Interviewer: How does a binder grip a surface where aromatic rings lie among charged side chains? That is the problem at this site on Golgi phosphoprotein 3 GPP34 from Saccharopolyspora.

The target is: MELILPEELMLIGRTAAGHEHGSSTRLAVAAGVIGELALQRRIMIDGSYAFVTDPTATRHPLLDKLFGELVQRRTAIRLTSFLREQARLYEMWLNQLIAGGLLRPEAASGSFASTRYVPDPKVRNSVLSRLWYLLNGWAKQDPRTVALAGIVHGSDLGDDLIPFPADRATLAVFGQRDPVGQAIGAVHVEDRSAAAGMPFMVLSVPATPAGCTPLGGC

The starting 93-residue minibinder is: DILTYLIHLRIIDEDGVVLYDEVVTAKIGDKNTDTKFITSGEIKIKIETFKSDSEPDLIFFKINVKFGDKTGVVMFNVEKLDFGIHDAEVEVE

Folding the sequences together gives this model.
């Protein structure tokens, strides 16, 4: 079964038991939508902005619905705005995966527990395995798995999804090259500035690594 | 508290020739990781066992194999309370 990035991120963005990995999963799935459109060469990412470069429909009905709305704008779109918009549509991806049988709702025990959505263990493990083998040098650097790694790092899911400590360092190398995953961090910076009552700050991303730093790479 | 897992480890080459076919043990205690080395003739095996705070009901394994200049790896997880024999196969190439 071949999945697209937002579907993959929906499955690995939760534990095997169906609990979400914190609040960043919505932004990870949103980043998956953007990353998938870039992988399929429907958009180009330049700095903090996305541009539609090819309005041709994809072969994925939900992605095409969302892409069609983007095509109608005919202007550059800030990545942080795009992420927030796509994060609001998280439940559409959730419902599609439930209808497709890849997520199974589990009734909450107790009056105040939320519903869990248990991922198909074979499909979830297949996505994780692809990521793990990339980090260990056994797979070719397939652009889809590289994009997945960048989003996993950028959404701070590395500690949750990569149980092997040495491989988390390798994940960070992929993350430093991924503008989509980096845009997740930019959303968090904007939210912190707004919560502190400060004006929006222009986020300066270092243009050149200063050496072997987690964000600068070696 | 030490947990012990049984792994039926098969190591094959590119031609499907079975190089190793044994049940081995992997242990994990209070630390989040444990490493075990096995040497069998020319075959060198490293079994790493991991716990994850995010997946408290799972145990993770990474098995690296070296046979001369050939290498292989397998990575998988099991339920923490599943003490049956777990199959793992590594192809070296």

Designer: Every structure here, and every gain, loss or tie, is computed rather than measured. Substitutions are always in the binder.

Interviewer: Evaluate methionine 75 to valine, on strand 6, where methionine rests against target Trp132, Tyr133, Asn136 and Phe164: better, worse or equivalent?

Designer: A far worse predicted binder, with no reliable placement on the target. Valine may be too short to fill the space among those rings.

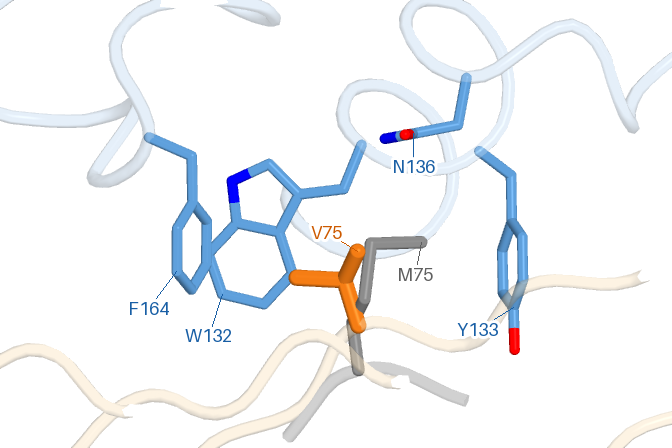
Methionine 75 to valine beside target Trp132, Tyr133, Asn136 and Phe164, with the old side chain gray, the new orange and the target blue. These views use one predicted model apiece and draw its polar contacts as dashes; the text counts only contacts that most of the models share.

Interviewer: Phenylalanine 50, on strand 4, touches target Phe164 and Pro165. Does changing it to valine gain or lose affinity?

Designer: It gains predicted affinity and becomes the working design. Valine meets target Pro163 and Phe164; its compact, beta-branched shape may suit both the strand and this target loop.

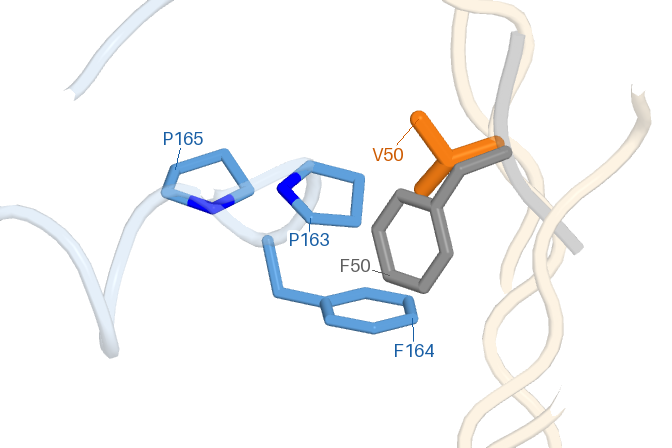
Phenylalanine 50 to valine, with target Pro163, Phe164 and Pro165.

Interviewer: Suppose I drop valine 50 to leucine, at that same contact. Would I miss a better binder?

Designer: No, predicted binding declines sharply. Leucine keeps both partners, but binder Met75 loses its packing against target Tyr133 and Asn136, and binder Ser54 shifts its hydrogen bond to the backbone of target Asp160. Leucine may nudge the sheet out of position.

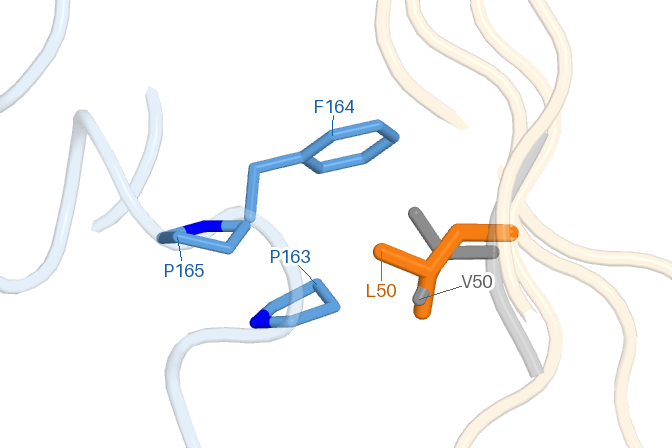
Valine 50 to leucine, with target Pro163, Phe164 and Pro165.

Interviewer: How do you rate phenylalanine 61 to serine, on strand 5, where the ring only grazes target Phe164?

Designer: Far worse in the prediction, with no dependable docking. So slight a contact doesn't explain that; perhaps the ring supports the binder's own fold.

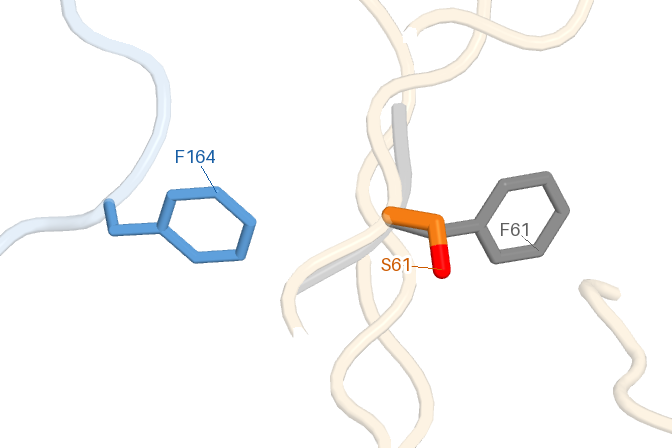
Phenylalanine 61 to serine, with target Phe164.

Interviewer: Next on that strand, lysine 62 hydrogen-bonds to target Asn136, lies against Phe164 and forms a salt bridge with Asp167. Does leucine there gain or lose?

Designer: It loses much predicted affinity, and its placement becomes uncertain. Leucine can make neither polar interaction, which probably accounts for the loss.

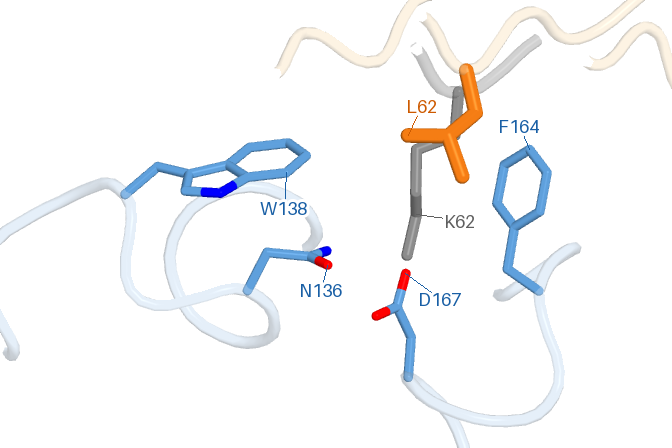
Lysine 62 to leucine, with target Asn136, Phe164 and Asp167.

Interviewer: One candidate combines serine 54 to glutamine, lysine 62 to arginine, methionine 75 to glycine and glutamate 93 to alanine. The loop serine hydrogen-bonds to target Asp160, and the glutamate, on strand 7, brushes Trp138. Would skipping it cost me anything?

Designer: No, modelled binding falls steeply, with no convincing complex. Removing the methionine side chain is a plausible cause, but the substitutions can't be separated.

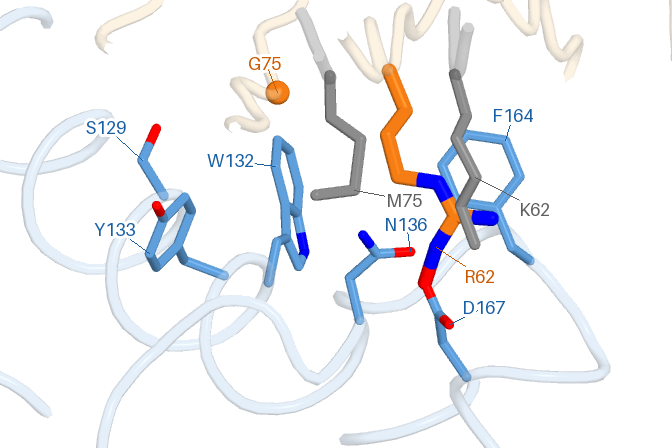
Methionine 75 to glycine and lysine 62 to arginine, with target Trp132, Tyr133, Phe164 and Asp167.

Interviewer: Evaluate methionine 75 to asparagine. Besides its packing, the working design's methionine has a backbone hydrogen bond to target Tyr133.

Designer: A far worse predicted binder, without a settled position. A short, polar amide is probably a poor partner for aromatic faces.

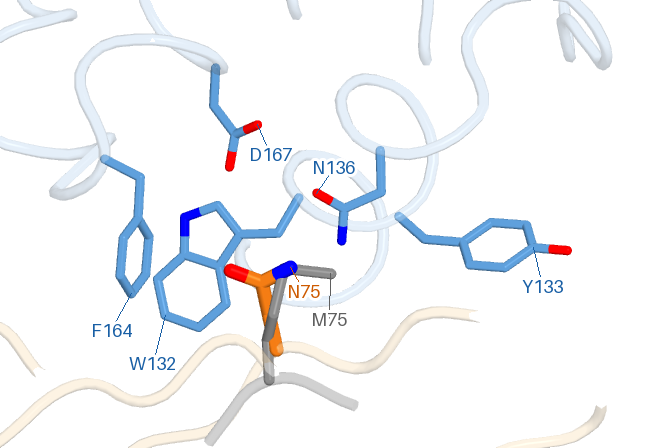
Methionine 75 to asparagine, with target Trp132, Tyr133 and Phe164.

Interviewer: Take glutamate 55 to asparagine, phenylalanine 60 to isoleucine, phenylalanine 61 to leucine and valine 74 to serine together. The glutamate pairs with target Arg124, and binder Phe60 touches target Trp132, Pro163 and Phe164; the others hardly reach the target. Gain or loss?

Designer: A large predicted loss, with no trustworthy arrangement. A charge and two rings go at once, so the blame can't be assigned.

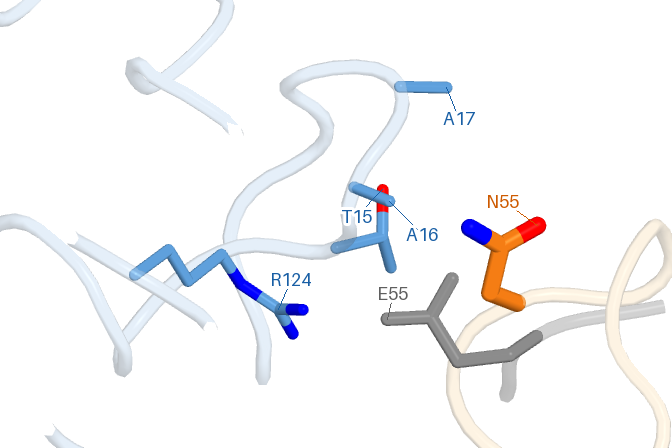
Glutamate 55 to asparagine, overlaid on the earlier design's pose, with target Thr15, Ala16 and Arg124.

Interviewer: Serine 52 sits in a loop without any lasting target contact. If I drop its substitution to methionine, do I miss a better binder?

Designer: Yes, it is predicted to bind better, and it joins the working design. Methionine lies along target Asp160, Leu161, Ile162 and Pro163, probably covering surface that serine cannot reach. The hydrogen bond from binder Ser54 moves to the backbone of target Asp160.

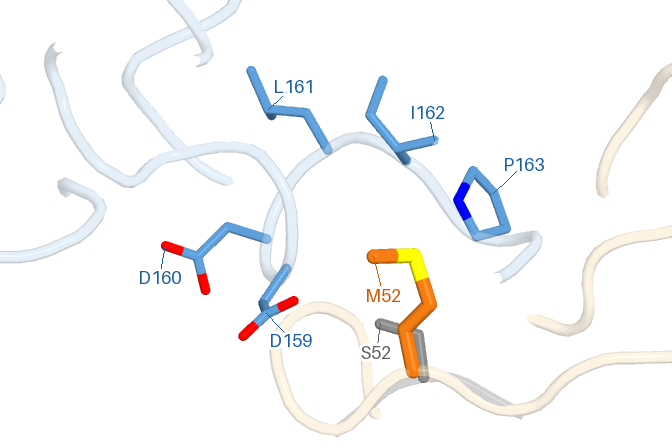
Serine 52 to methionine, with target Asp160, Leu161, Ile162 and Pro163.

Interviewer: Is methionine 75 to arginine, amid target Trp132, Tyr133 and Phe164, better, worse or equivalent?

Designer: Far worse, as computed, and it can't be placed with confidence. Arginine has length, but burying its charge there is probably costly.

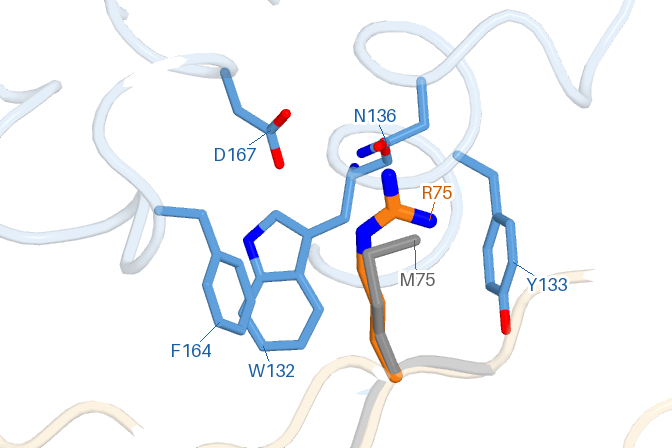
Methionine 75 to arginine, overlaid on the earlier design's pose, with target Trp132, Tyr133 and Phe164.

Interviewer: Glutamate 55, in a loop, touches target Thr15, hydrogen-bonds to the Ala16 backbone and pairs with Arg124. Does aspartate there gain or lose?

Designer: It loses predicted affinity. All those contacts persist, so they don't explain it; the shorter side chain may make them with poorer geometry.

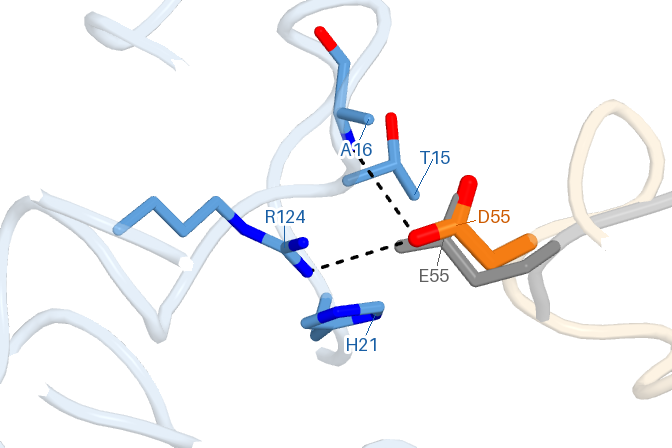
Glutamate 55 to aspartate, with target Thr15, Ala16 and Arg124.

Interviewer: Would I miss an improvement by omitting methionine 75 to tryptophan, within the target's aromatic cluster?

Designer: No, expected binding declines greatly. Tryptophan touches the same residues, but the backbone hydrogen bond to target Tyr133 disappears. Its bulk may hold the strand away.

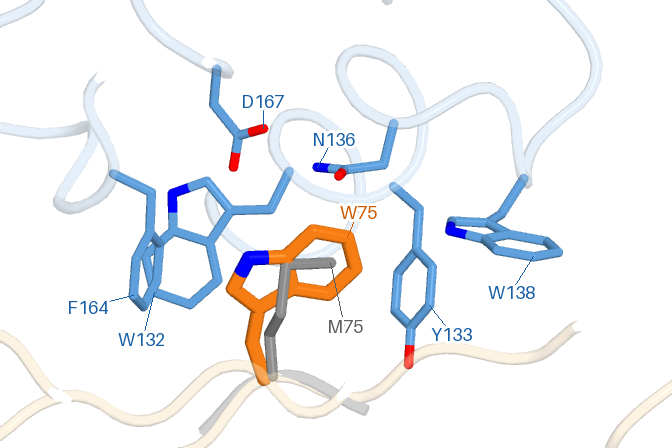
Methionine 75 to tryptophan, with target Trp132, Tyr133, Asn136 and Phe164.

Interviewer: Evaluate methionine 75 to isoleucine, starting from the same packing and backbone bond.

Designer: A better predicted binder, and the new working design. Isoleucine gives up target Phe164 but keeps Trp132, Tyr133, Asn136 and the backbone bond, while binder Lys62 adds packing against target Asn136. It probably combines a strand-friendly shape with more reach than valine.

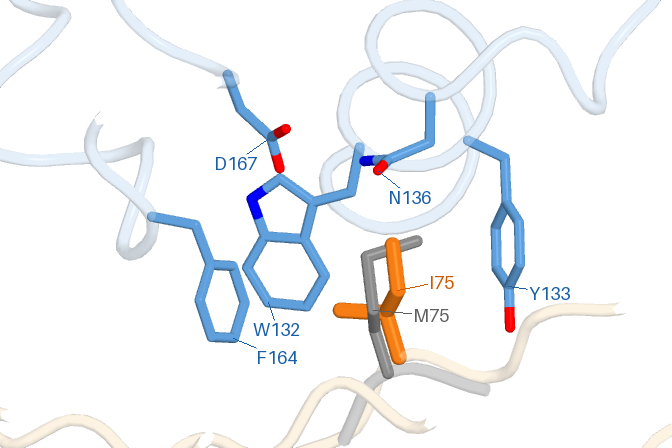
Methionine 75 to isoleucine, with target Trp132, Tyr133, Asn136 and Phe164.

Interviewer: Does phenylalanine 60 to isoleucine alone gain or lose? The ring, on strand 5, now contacts target Trp132 and Pro163.

Designer: It loses heavily in predicted affinity. Isoleucine touches both, plus target Phe164, yet binder Lys62 and Ile75 lose packing against target Asn136 and Tyr133, respectively. The ring may set how its neighbors sit.

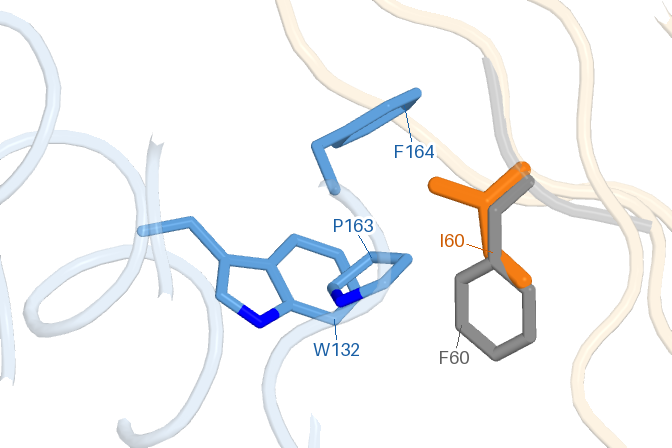
Phenylalanine 60 to isoleucine, with target Trp132, Pro163 and Phe164.

Interviewer: Consider lysine 70 to leucine, valine 73 to isoleucine and valine 74 to isoleucine, all on strand 6, with glutamate 93 to arginine. Binder Val73 contacts target Tyr133 and Trp138, binder Val74 skims that tyrosine, and the others now lack steady partners. Would dropping this candidate forfeit a better binder?

Designer: Yes, predicted binding improves, and all four carry forward. Binder Ile73 additionally reaches target Asn136, while binder Arg93 lies against target Trp138 and hydrogen-bonds to its backbone. The other two gain no contacts, though no substitution can be credited alone.

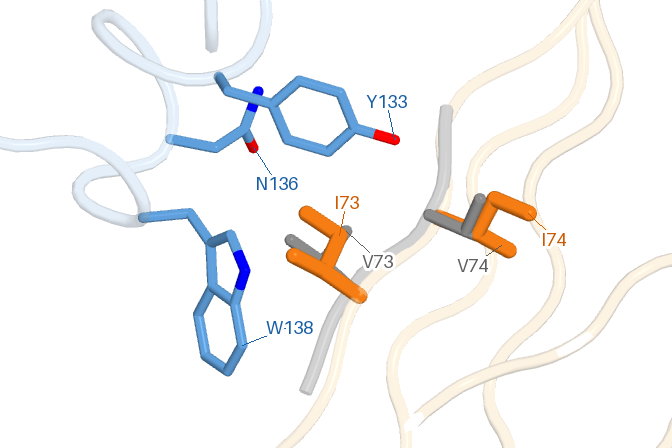
Valines 73 and 74 to isoleucine, with target Tyr133, Asn136 and Trp138.

Interviewer: Evaluate lysine 62 to arginine, isoleucine 73 to tyrosine, isoleucine 75 to valine and glutamate 91 to tyrosine. The lysine pairs with target Asp167, both isoleucines touch Tyr133, and the glutamate grazes Trp138.

Designer: A far worse predicted binder. Arginine keeps the salt bridge, but binder Tyr73 leaves target Tyr133, binder Val75 loses its backbone bond to that residue, and binder Tyr91 finds no steady partner. A looser hold on that target helix may contribute.

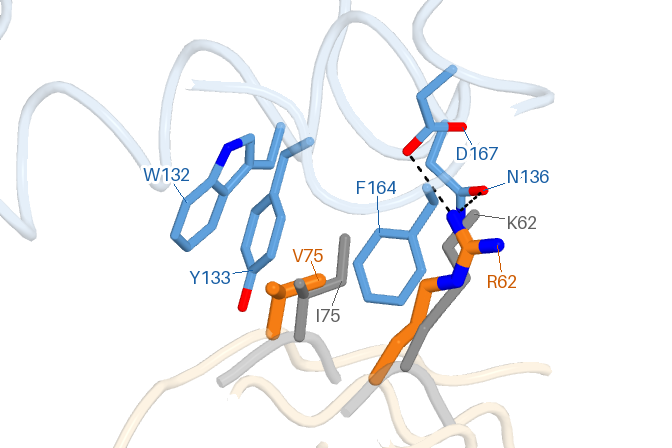
Isoleucine 75 to valine and lysine 62 to arginine, with target Trp132, Tyr133, Asn136 and Asp167.

Interviewer: Does glutamate 55 to arginine, at the salt bridge with target Arg124, gain or lose affinity?

Designer: It loses a great deal in the prediction, leaving no clear binding position. Two positive charges would meet, and probably repel.

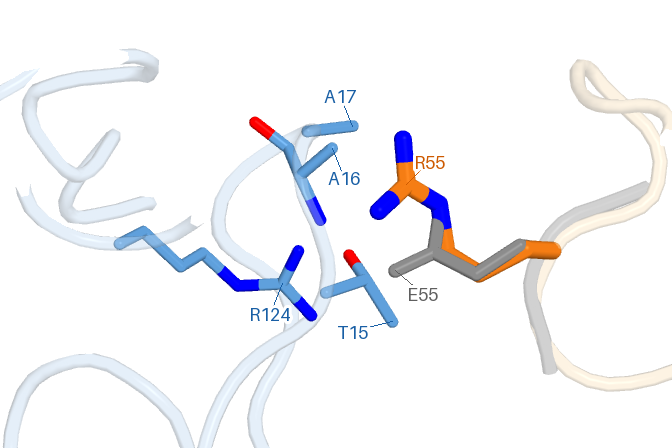
Glutamate 55 to arginine, overlaid on the earlier design's pose, with target Thr15, Ala16 and Arg124.

Interviewer: Another candidate has valine 50 to isoleucine, lysine 62 to tyrosine, isoleucine 73 to leucine and asparagine 77 to threonine. The first three hold the contacts already described; the asparagine, on strand 6, scarcely meets target Asn125 and Trp132. Would I lose out by dropping it?

Designer: No, computed binding declines sharply. Binder positions 50 and 73 keep their partners, and threonine meets target Trp132. Tyrosine rests on target Pro163 and Phe164 without lysine's bonds to Asn136 and Asp167, a likely cause, though not an isolated one.

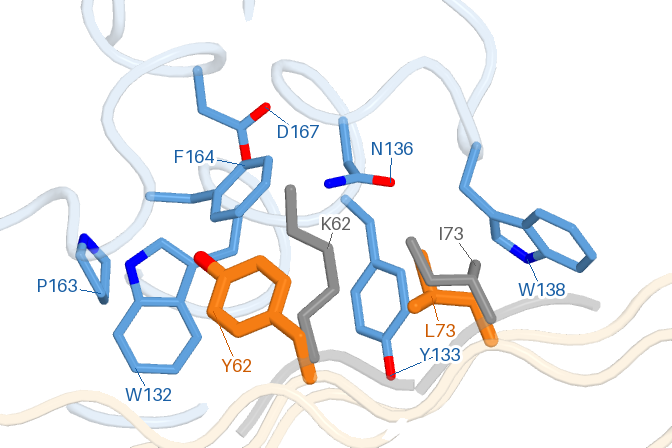
Lysine 62 to tyrosine and isoleucine 73 to leucine, with target Tyr133, Asn136, Phe164 and Asp167.

Interviewer: Which design comes out best overall?

Designer: The one carrying Val50, Met52, Leu70, Ile73, Ile74, Ile75 and Arg93. It is predicted to bind far better than the start, with a confidently modelled interface.

Its sequence is: DILTYLIHLRIIDEDGVVLYDEVVTAKIGDKNTDTKFITSGEIKIKIETVKMDSEPDLIFFKINVKFGDLTGIIIFNVEKLDFGIHDAEVEVR

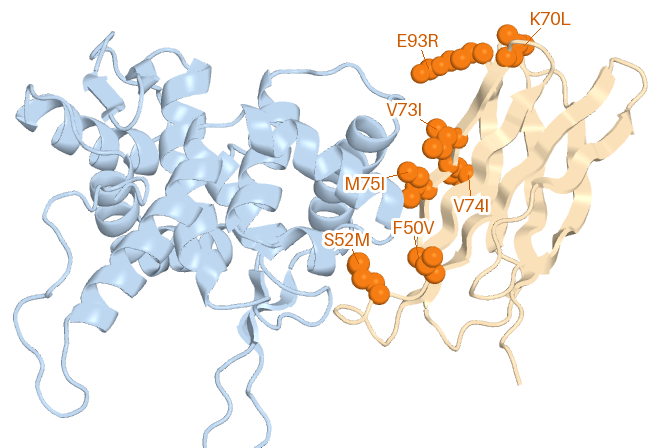
The final complex, target pale blue and binder pale orange, with side chains that differ from the start as orange spheres.

Interviewer: So what does this target want from a binder?

Designer: The predictions favor closely fitted nonpolar side chains: isoleucine at binder position 75 against target Trp132 and Tyr133, phenylalanine at 60 and valine at 50 around target Pro163, and methionine at 52 along the same target loop. They also favor complementary charges, with lysine at 62 facing target Asp167 and glutamate at 55 facing target Arg124. Binder Ile73 and Arg93, beside target Trp138, are supported only as part of a group.

They disfavor small, polar, charged or very bulky residues at binder position 75, leucine at 50, losing the ring at 60 or 61, removing the charge at 62, and shortening the side chain or reversing its charge at 55.